# Tuning an antibody against an archaeal tRNA-guanine(15) transglycosylase

The target is an archaeal tRNA-modifying enzyme, tRNA-guanine(15) transglycosylase, possibly just one domain of it.

Target sequence: MKIKSRNVLRKTDEKALINDIVEAFGDASAFINKKLEHVATDEWEFIFVEGESMLFKVEGKVFPTVKGALRLNPARRRVVVDPGAVKFLINGADVMGPGVVEADPSIKEGDLVIVVEKAHGKALAIGRALVAGNEMPGKKGKAVKSIHYVGDELWNLEQK

Starting antibody Fv: VH: QVQLQQSGAEVKKPGESLKISCKGSGYSFTDAYIGWVRQMPGKGLEWMGIIYPGDSYIRYSPSFQGQVTISADKSISTAYMQWSSLKASDTAMYYCARDEAFDLDGDIFDIINGFDIWGQGTMVTVSS VL: DIQMTQSPSTLSASVGDRVTITCRASQSINNYVAWYQQKPGKAPKLLIYQTSKLQSGVPSRFSGSESGTEFTLTISSLQPDDFATYYCQQYHGGLYTFGQGTKLEIK

A model of the two together, with the target as the first chain:
């Protein structure tokens, strides 16, 4: 994956981004008084914060990357998985319902979600909900479609 | 010493049930995965599925989904594979093998994805 | 599903030879590829994991590498103990897949 462009956000775009983050997650303090850059690659668009790939554009929406989720530790949109699922998620597998311990009940089908492991709450993957959050624990079959995970090409994008 | 000890050879008839075992010792049984691998006579290795005994999380190979049941009893450090109705085509050597869990507190990207310890195998012969 | 096509199926070689065995993945994968040695009547033995990392206790004449979707096991100077069947195995998308195997025979 190769960087095609990298530009500091214009102030109007920065203001719009901060408003979207506050609306989505209730807190944008991690982005205030920071160097914000729009970075486009051959596959993904990012917002870099102080040179780190913190947000990316997914299906027309800006959402945390796994690195972003690890730094921001958002309280919303979380899907918590059992330790046994971890090895599969960090290898690009979808989240299966039997591996889900709990999920944010505000999650709706089609929502972007942050998949976290139970023991420490560490983000492992970003995915799309295939069912509502309250339907995920114990669901037969897939609960979350994997989009981006720890150790993938997006994660390994060289920065700075 | 880390070991996986499998149950002894089995001679069965078509239609019979069977449960074979794999007992782990010398390591924390609940902190690693146990995979199952079939080897038909004169053939290669085939992954059948895997279990994490710590939480009973299971994945099956698509080729074996619905044909076998994988389970574990962590109180006796033992994993199992079970057939409800054996076929002659189930005649094979069956191995269990350990796949280490990675350490989330250390370098979370240093994943060991190989089967580092293998049981001795259980030969299952199904013939009329 | 990812398939690992292993070649050659059989390889004849002499003690001291440099040999290579290749596995080709059907699509782009990560580096979670392992290599196993199996002797008749025995369980497989892990040689290489994560494409190029040598398992503890395995002689340094064994090495692994990758180029694109192609993964290679190399034995730099074949020893009598190395005549066996070799399997590659990948771990991707939550699935484990073995190659078909390569029987390494004495010439």
């Amino acid at each position: 994956m190769k960087i095609k462009s990298r530009n500091v956000l214009r102030k109007t775009d920065e203001k719009a981004l901060i408003n979207d983050i506050v609306e989505a997650f209730g807190d944008a303090s991690a982005f205030i008084n920071k160097k914000l850059e729009h970075v486009a690659t051959d596959e993904w668009e990012f917002i870099f914060v102080e040179g780190e790939s913190m947000l990316f554009k997914v299906e027309g929406k800006v959402f945390p990357t796994v690195k972003g989720a690890l730094r921001l530790n958002p309280a919303r949109r979380r899907v918590v998985v059992d330790p046994g699922a971890v090895k599969f998620l960090i290898n690009g597998a979808d989240v299966m319902g039997p591996g889900v311990v709990e999920a944010d009940p505000s999650i709706k089908e089609g929502d972007l979600v942050i998949v976290v492991e139970k023991a420490h709450g560490k983000a492992l993957a970003i995915g799309r909900a295939l069912v509502a959050g309250n339907e995920m624990p114990g669901k037969k079959g897939k609960a979350v479609k994997s989009i981006h995970y720890v150790g993938d090409e997006l994660w390994n994008l060289e920065q700075k | 010493q880390v070991q996986l000890q499998q149950s002894g050879a089995e001679v069965k008839k078509p239609g019979e049930s069977l449960k074979i075992s794999c007992k782990g010792s010398g390591y924390s049984f609940t902190d690693a995965y146990i995979g199952w691998v079939r080897q038909m006579p004169g053939k290669g290795l085939e992954w059948m599925g895997i279990i994490y005994p710590g939480d009973s999380y299971i994945r099956y190979s698509p080729s074996f989904q619905g044909q076998v049941t994988i389970s574990a009893d962590k109180s006796i450090s033992t994993a199992y594979m079970q057939w409800s109705s054996l076929k002659a085509s189930d005649t094979a050597m069956y191995y269990c093998a350990r796949d280490e869990a990675f350490d989330l507190d250390g370098d979370i990207f240093d994943i060991i994805n190989g089967f580092d310890i293998w049981g001795q195998g259980t030969m299952v012969t199904v013939s009329s | 599903d990812i398939q690992m096509t292993q070649s050659p199926s059989t390889l004849s070689a002499s003690v001291g030879d440099r040999v290579t065995i290749t596995c080709r993945a059907s699509q782009s994968i990560n580096n979670y590829v392992a290599w196993y040695q199996q002797k008749p009547g025995k369980a497989p033995k892990l040689l290489i994991y994560q494409t190029s990392k040598l398992q503890s206790g395995v002689p340094s004449r064994f090495s692994g590498s990758e180029s694109g979707t192609e993964f290679t096991l190399t034995i730099s100077s074949l020893q009598p103990d190395d005549f066996a069947t070799y399997y590659c195995q990948q771990y991707h998308g939550g699935l484990y897949t073995f190659g078909q195997g390569t029987k390494l025979e004495i010439k």

The site includes a helical stretch from Pro83 to Asn91, loops carrying Asp82, His120, Lys122 and Val150, and nearby Tyr149 and Trp155. Numbering is sequential along each chain, and residues given without a chain belong to the target. All structures and binding outcomes are computed, and none has been tested experimentally.

## Heavy-chain Y52I/L104Q

Q: Heavy-chain Tyr52 rests on Pro83 and Gly84, while heavy-chain Leu104 contacts Glu117 and forms a backbone hydrogen bond with Lys122. Is binding lost with Y52I/L104Q?

A: Yes, predicted binding declines sharply, and no reliable pose emerges. Isoleucine may cover the helix less well than a flat ring, though either mutation could be responsible.

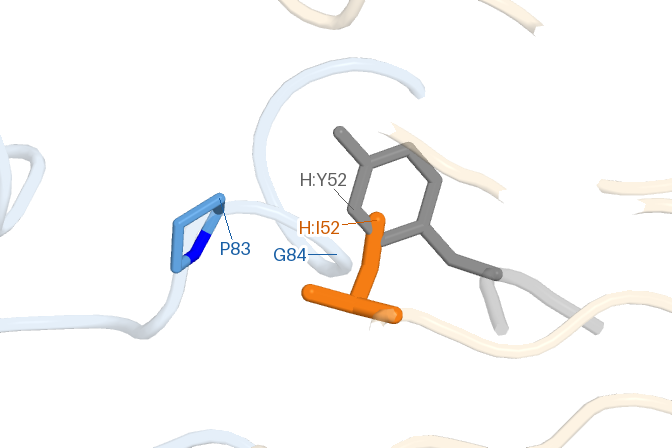
Heavy-chain Y52I beside Pro83 and Gly84, with the old side chain gray, the new one orange and target residues blue. In every panel, a dashed line is a polar contact in that particular model; the text follows the consensus of the predictions, so the two can differ.

## Light-chain G93Y/Y96W

Q: Light-chain Gly93 hydrogen-bonds to Asn91, backbone to backbone, and light-chain Tyr96 grazes Lys87. Is this binder improved by G93Y/Y96W?

A: It appears not; predicted binding worsens greatly. The model cannot place this candidate convincingly, perhaps because the added bulk crowds a close backbone approach.

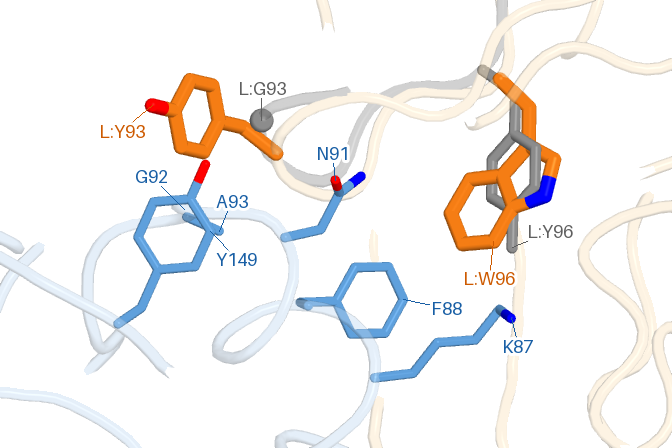
Light-chain G93Y/Y96W overlaid on the earlier pose, near Lys87, Phe88 and Asn91.

## Heavy-chain F109L and light-chain G94A

Q: Heavy-chain Phe109 lies against Val150 and Trp155, and light-chain Gly94 brushes Phe88, Asn91 and Ala93. What happens to binding in the F109L/G94A variant?

A: It likely stays put in the model, so the starting design remains the running best. Heavy-chain Leu109 keeps Val150 and trades Trp155 for Gly151, while light-chain Ala94 stays peripheral. This greasy patch seems to accept a nonaromatic partner.

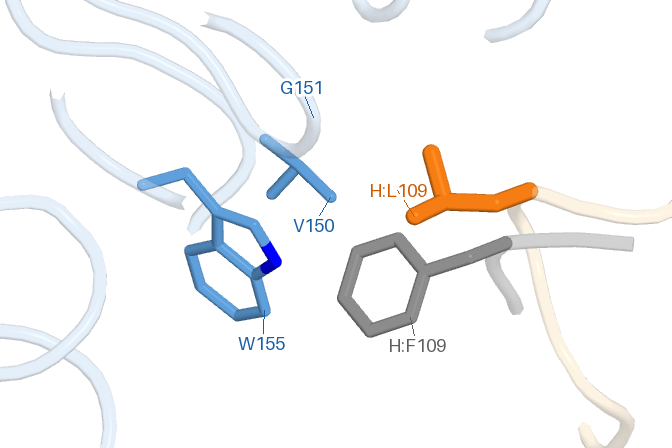
Heavy-chain F109L with Val150, Gly151 and Trp155.

## Heavy-chain Y52D/I112L

Q: Heavy-chain Tyr52 covers Pro83 and Gly84, and the backbone of heavy-chain Ile112 hydrogen-bonds to Lys87. Is the Y52D/I112L variant predicted to bind the target more strongly?

A: No, it appears to bind far more weakly, with no dependable pose. Losing the ring is again a suspect, since a small, charged aspartate is a poor partner for proline.

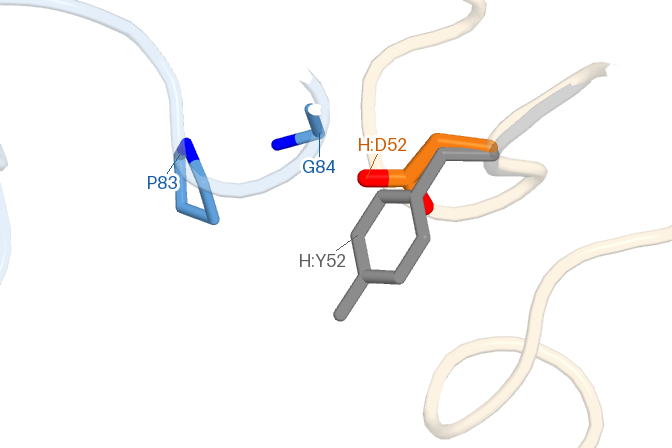
Heavy-chain Y52D overlaid on the earlier pose, beside Pro83 and Gly84.

## Heavy-chain Y33K/D105S

Q: Heavy-chain Tyr33 contacts Gly84, Lys87 and Phe88 and hydrogen-bonds to the Gly84 backbone. Heavy-chain Asp105 hydrogen-bonds to His120. Would Y33K/D105S bind weaker than the running best, or stronger?

A: Much weaker, the prediction suggests, and its placement is uncertain. Lysine gives up aromatic packing and could bring a like charge near Lys87.

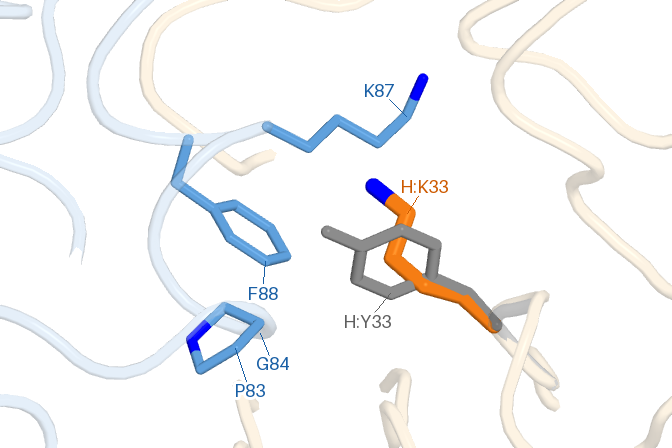
Heavy-chain Y33K overlaid on the earlier pose, near Gly84, Lys87 and Phe88.

## Heavy-chain Y57K/D105S

Q: Heavy-chain Tyr57 spans Gly84, Ala85, Phe88 and Gly99, while heavy-chain Asp105 bonds to His120. Is binding lost with Y57K/D105S?

A: Yes, modelled binding falls steeply, leaving no trustworthy pose. Lysine probably suits this nonpolar surface poorly, although D105S could also contribute.

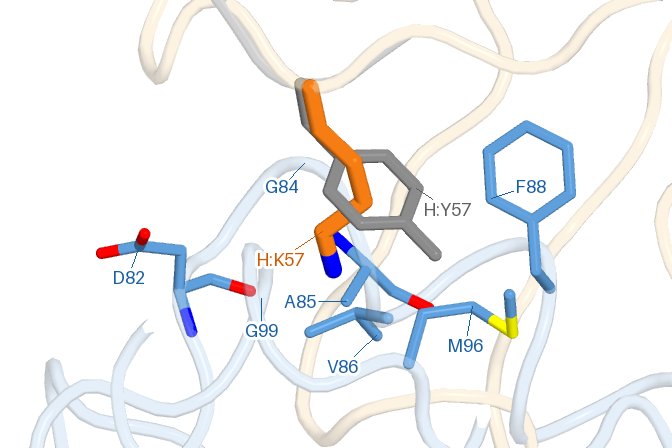
Heavy-chain Y57K overlaid on the earlier pose, near Gly84, Ala85, Phe88 and Gly99.

## Heavy-chain D105S/F109Y

Q: Heavy-chain Asp105 bonds to His120, and heavy-chain Phe109 meets Val150 and Trp155. Is this binder improved by D105S/F109Y?

A: It appears so; predicted binding rises, and this becomes the running best. Heavy-chain Ser105 only skims Lys122, and heavy-chain Tyr109 sits on Val150, so the contacts do not explain the gain. The His120 bond looks dispensable, which points to the lysine mutations in the earlier D105S candidates.

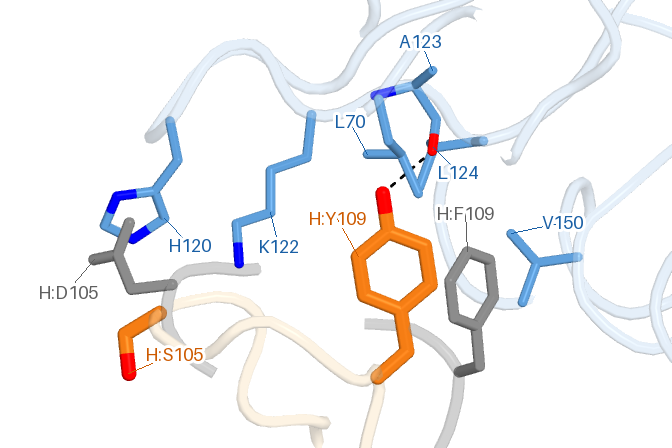
Heavy-chain D105S/F109Y near His120, Lys122 and Val150, with the old binder overlaid on the new pose.

## Heavy-chain I50K/Y52G

Q: Heavy-chain Ile50 leans on Phe88, and heavy-chain Tyr52 on Pro83 and Gly84. What happens to binding in the I50K/Y52G variant?

A: It likely drops a long way, and the model finds no credible pose. Glycine presumably leaves the helix uncovered, while lysine may bury a charge against Phe88.

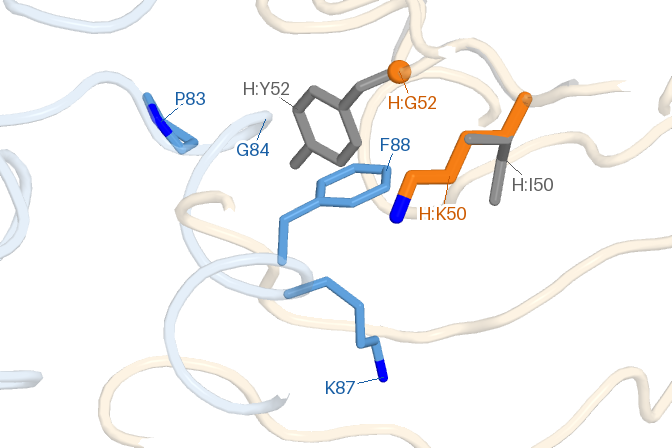
Heavy-chain I50K/Y52G overlaid on the earlier pose, near Pro83, Gly84 and Phe88.

## Heavy-chain F102P and light-chain Y32K

Q: Heavy-chain Phe102 contacts Val86, Lys87 and Ile90, and light-chain Tyr32 rests against Asn91. Is the F102P/Y32K variant predicted to bind more strongly?

A: Yes, it appears to bind much more strongly, and both mutations carry forward. Heavy-chain Pro102 retains Val86 and Lys87, and heavy-chain Ile111 now reaches Lys87. Light-chain Lys32 and heavy-chain Asn113 each gain a hydrogen bond to Asn91. Proline may stiffen the loop while lysine supplies a flexible donor, but their shares cannot be separated.

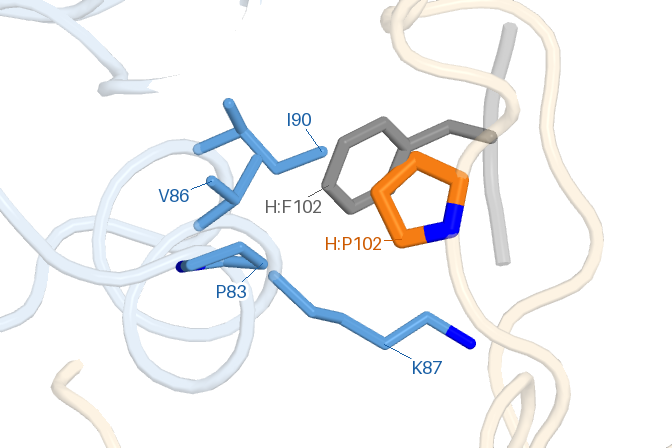
Heavy-chain F102P with Pro83, Val86, Lys87 and Ile90.

## Heavy-chain Y33F/Y57D

Q: Heavy-chain Tyr33 bonds to the Gly84 backbone, and both it and heavy-chain Tyr57 press on Gly84 and Phe88. Would Y33F/Y57D bind weaker than the running best, or stronger?

A: Far weaker, most likely; the prediction yields no convincing pose. Phenylalanine lacks the hydrogen-bonding hydroxyl and aspartate lacks the broad ring, and either loss could matter.

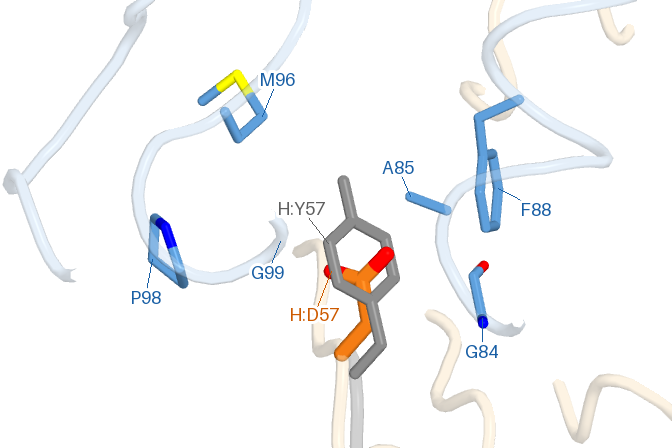
Heavy-chain Y57D overlaid on the earlier pose, near Gly84, Ala85, Phe88 and Gly99.

## Heavy-chain D99E/I108V

Q: Heavy-chain Asp99 forms a salt bridge with Lys87, and heavy-chain Ile108 lightly touches Ile90 and Leu124. Is binding lost with D99E/I108V?

A: No, it is predicted to be preserved, and the running best stands. Heavy-chain Glu99 keeps the salt bridge, suggesting either acid serves, while heavy-chain Val108 makes no lasting contact. Other Lys87 contacts disappear, perhaps offset by new hydrogen bonds to the Pro83 and Ala123 backbones.

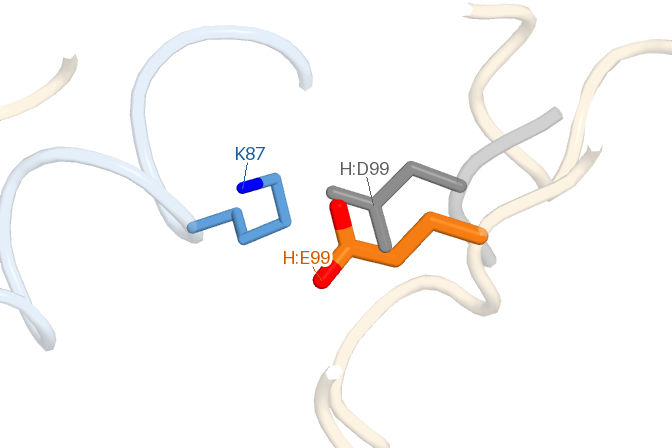
Heavy-chain D99E with Lys87.

## Heavy-chain I112V and light-chain N30R

Q: Heavy-chain Ile112 bonds to Lys87 through its backbone, and light-chain Asn30 hydrogen-bonds to Tyr149. Is this binder improved by I112V/N30R?

A: It appears not; computed binding worsens. Heavy-chain Val112 keeps its bond, but light-chain Arg30 leaves Tyr149 for Asn156. Light-chain Lys32 and heavy-chain Asn113 both lose their bonds to Asn91, a plausible cause of the decline.

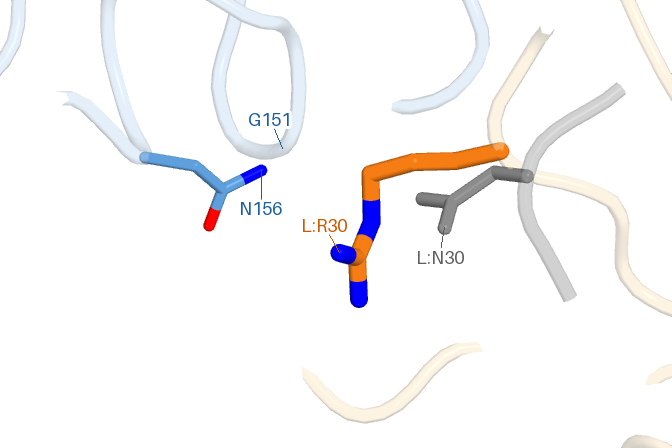
Light-chain N30R near Gly151 and Asn156, with the old binder overlaid on the new pose.

## Heavy-chain P102M/I111V

Q: Heavy-chain Pro102 contacts Val86 and Lys87, and heavy-chain Ile111 contacts Lys87 and Ile90. What happens to binding in the P102M/I111V variant?

A: It is expected to go down sharply. Heavy-chain Met102 reaches Val86 and Ile90, and heavy-chain Val111 keeps only Ile90, so neither packs against Lys87. Despite new bonds elsewhere, heavy-chain Tyr33 loses Phe88 and light-chain Asn30 loses Tyr149. A more flexible loop may be unsettling the fit.

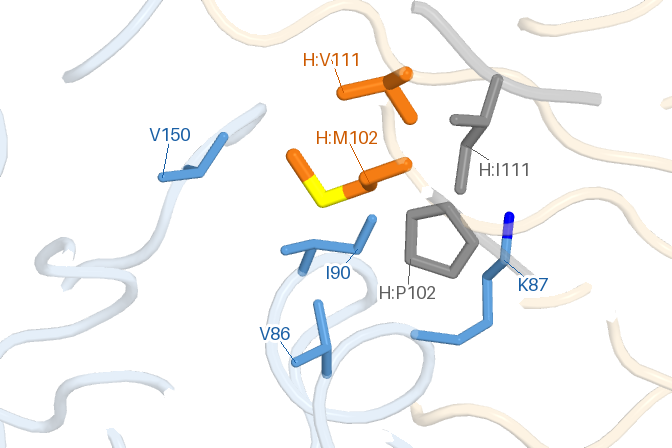
Heavy-chain P102M/I111V with Val86, Lys87 and Ile90.

## Heavy-chain D55S and light-chain V33L

Q: Heavy-chain Asp55 bonds to the Gly84 backbone and sits near Asp82, while light-chain Val33 has no consistent target contact. Is the D55S/V33L variant predicted to bind more strongly?

A: Yes, it appears to, and it becomes the running best. Heavy-chain Ser55 hydrogen-bonds to Asp82, which heavy-chain Tyr57 now also touches. Replacing charge repulsion with a hydrogen bond is the likely reason, though light-chain Leu33, still out of contact, could help indirectly.

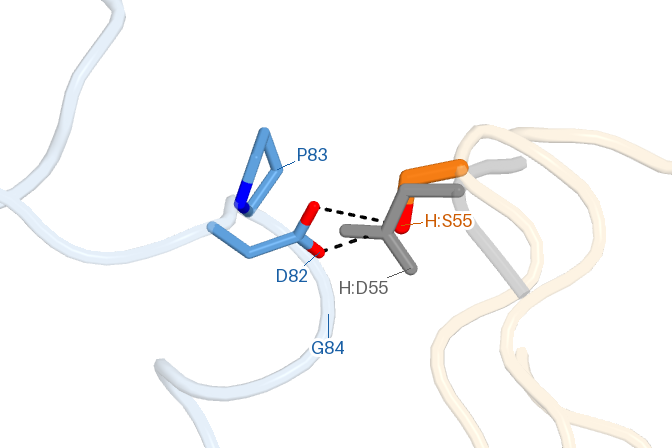
Heavy-chain D55S with Asp82, Pro83 and Gly84.

## What this target wants

The best design carries heavy-chain D55S/F102P/D105S/F109Y and light-chain Y32K/V33L, and is predicted to bind far better than the start.

Final sequence: VH: QVQLQQSGAEVKKPGESLKISCKGSGYSFTDAYIGWVRQMPGKGLEWMGIIYPGSSYIRYSPSFQGQVTISADKSISTAYMQWSSLKASDTAMYYCARDEAPDLSGDIYDIINGFDIWGQGTMVTVSS VL: DIQMTQSPSTLSASVGDRVTITCRASQSINNKLAWYQQKPGKAPKLLIYQTSKLQSGVPSRFSGSESGTEFTLTISSLQPDDFATYYCQQYHGGLYTFGQGTKLEIK

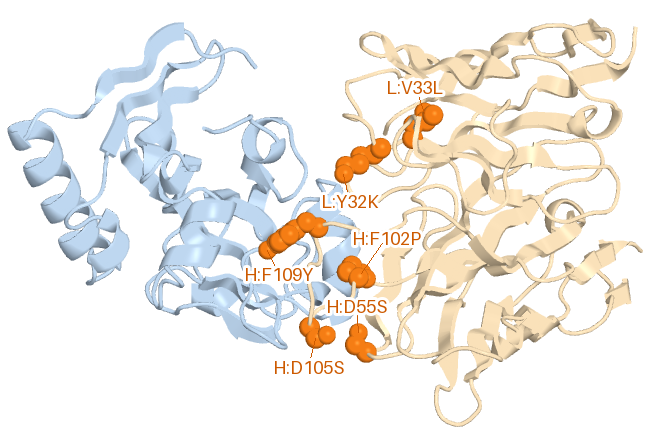
The final complex, with the target pale blue, the binder pale orange and mutated side chains as orange spheres.

The predictions favor tyrosines at heavy-chain 33, 52 and 57 and isoleucine at heavy-chain 50, covering Pro83, Gly84 and Phe88. Lys87 is best met by an acid at heavy-chain 99, with heavy-chain Pro102 and Ile111 packed alongside. Asn91 suits hydrogen bonds from light-chain Lys32, light-chain Gly93 and heavy-chain Asn113, and Tyr149 one from light-chain Asn30. Near Asp82, heavy-chain 55 favors a small neutral donor, while heavy-chain 109 accepts a ring or leucine against Val150.

The predictions argue against replacing the three tyrosines, putting charges on the nonpolar helix face, placing an acid beside Asp82 or adding bulk at light-chain 93 and 96. Because mutations come in pairs, these single-position preferences remain inferences.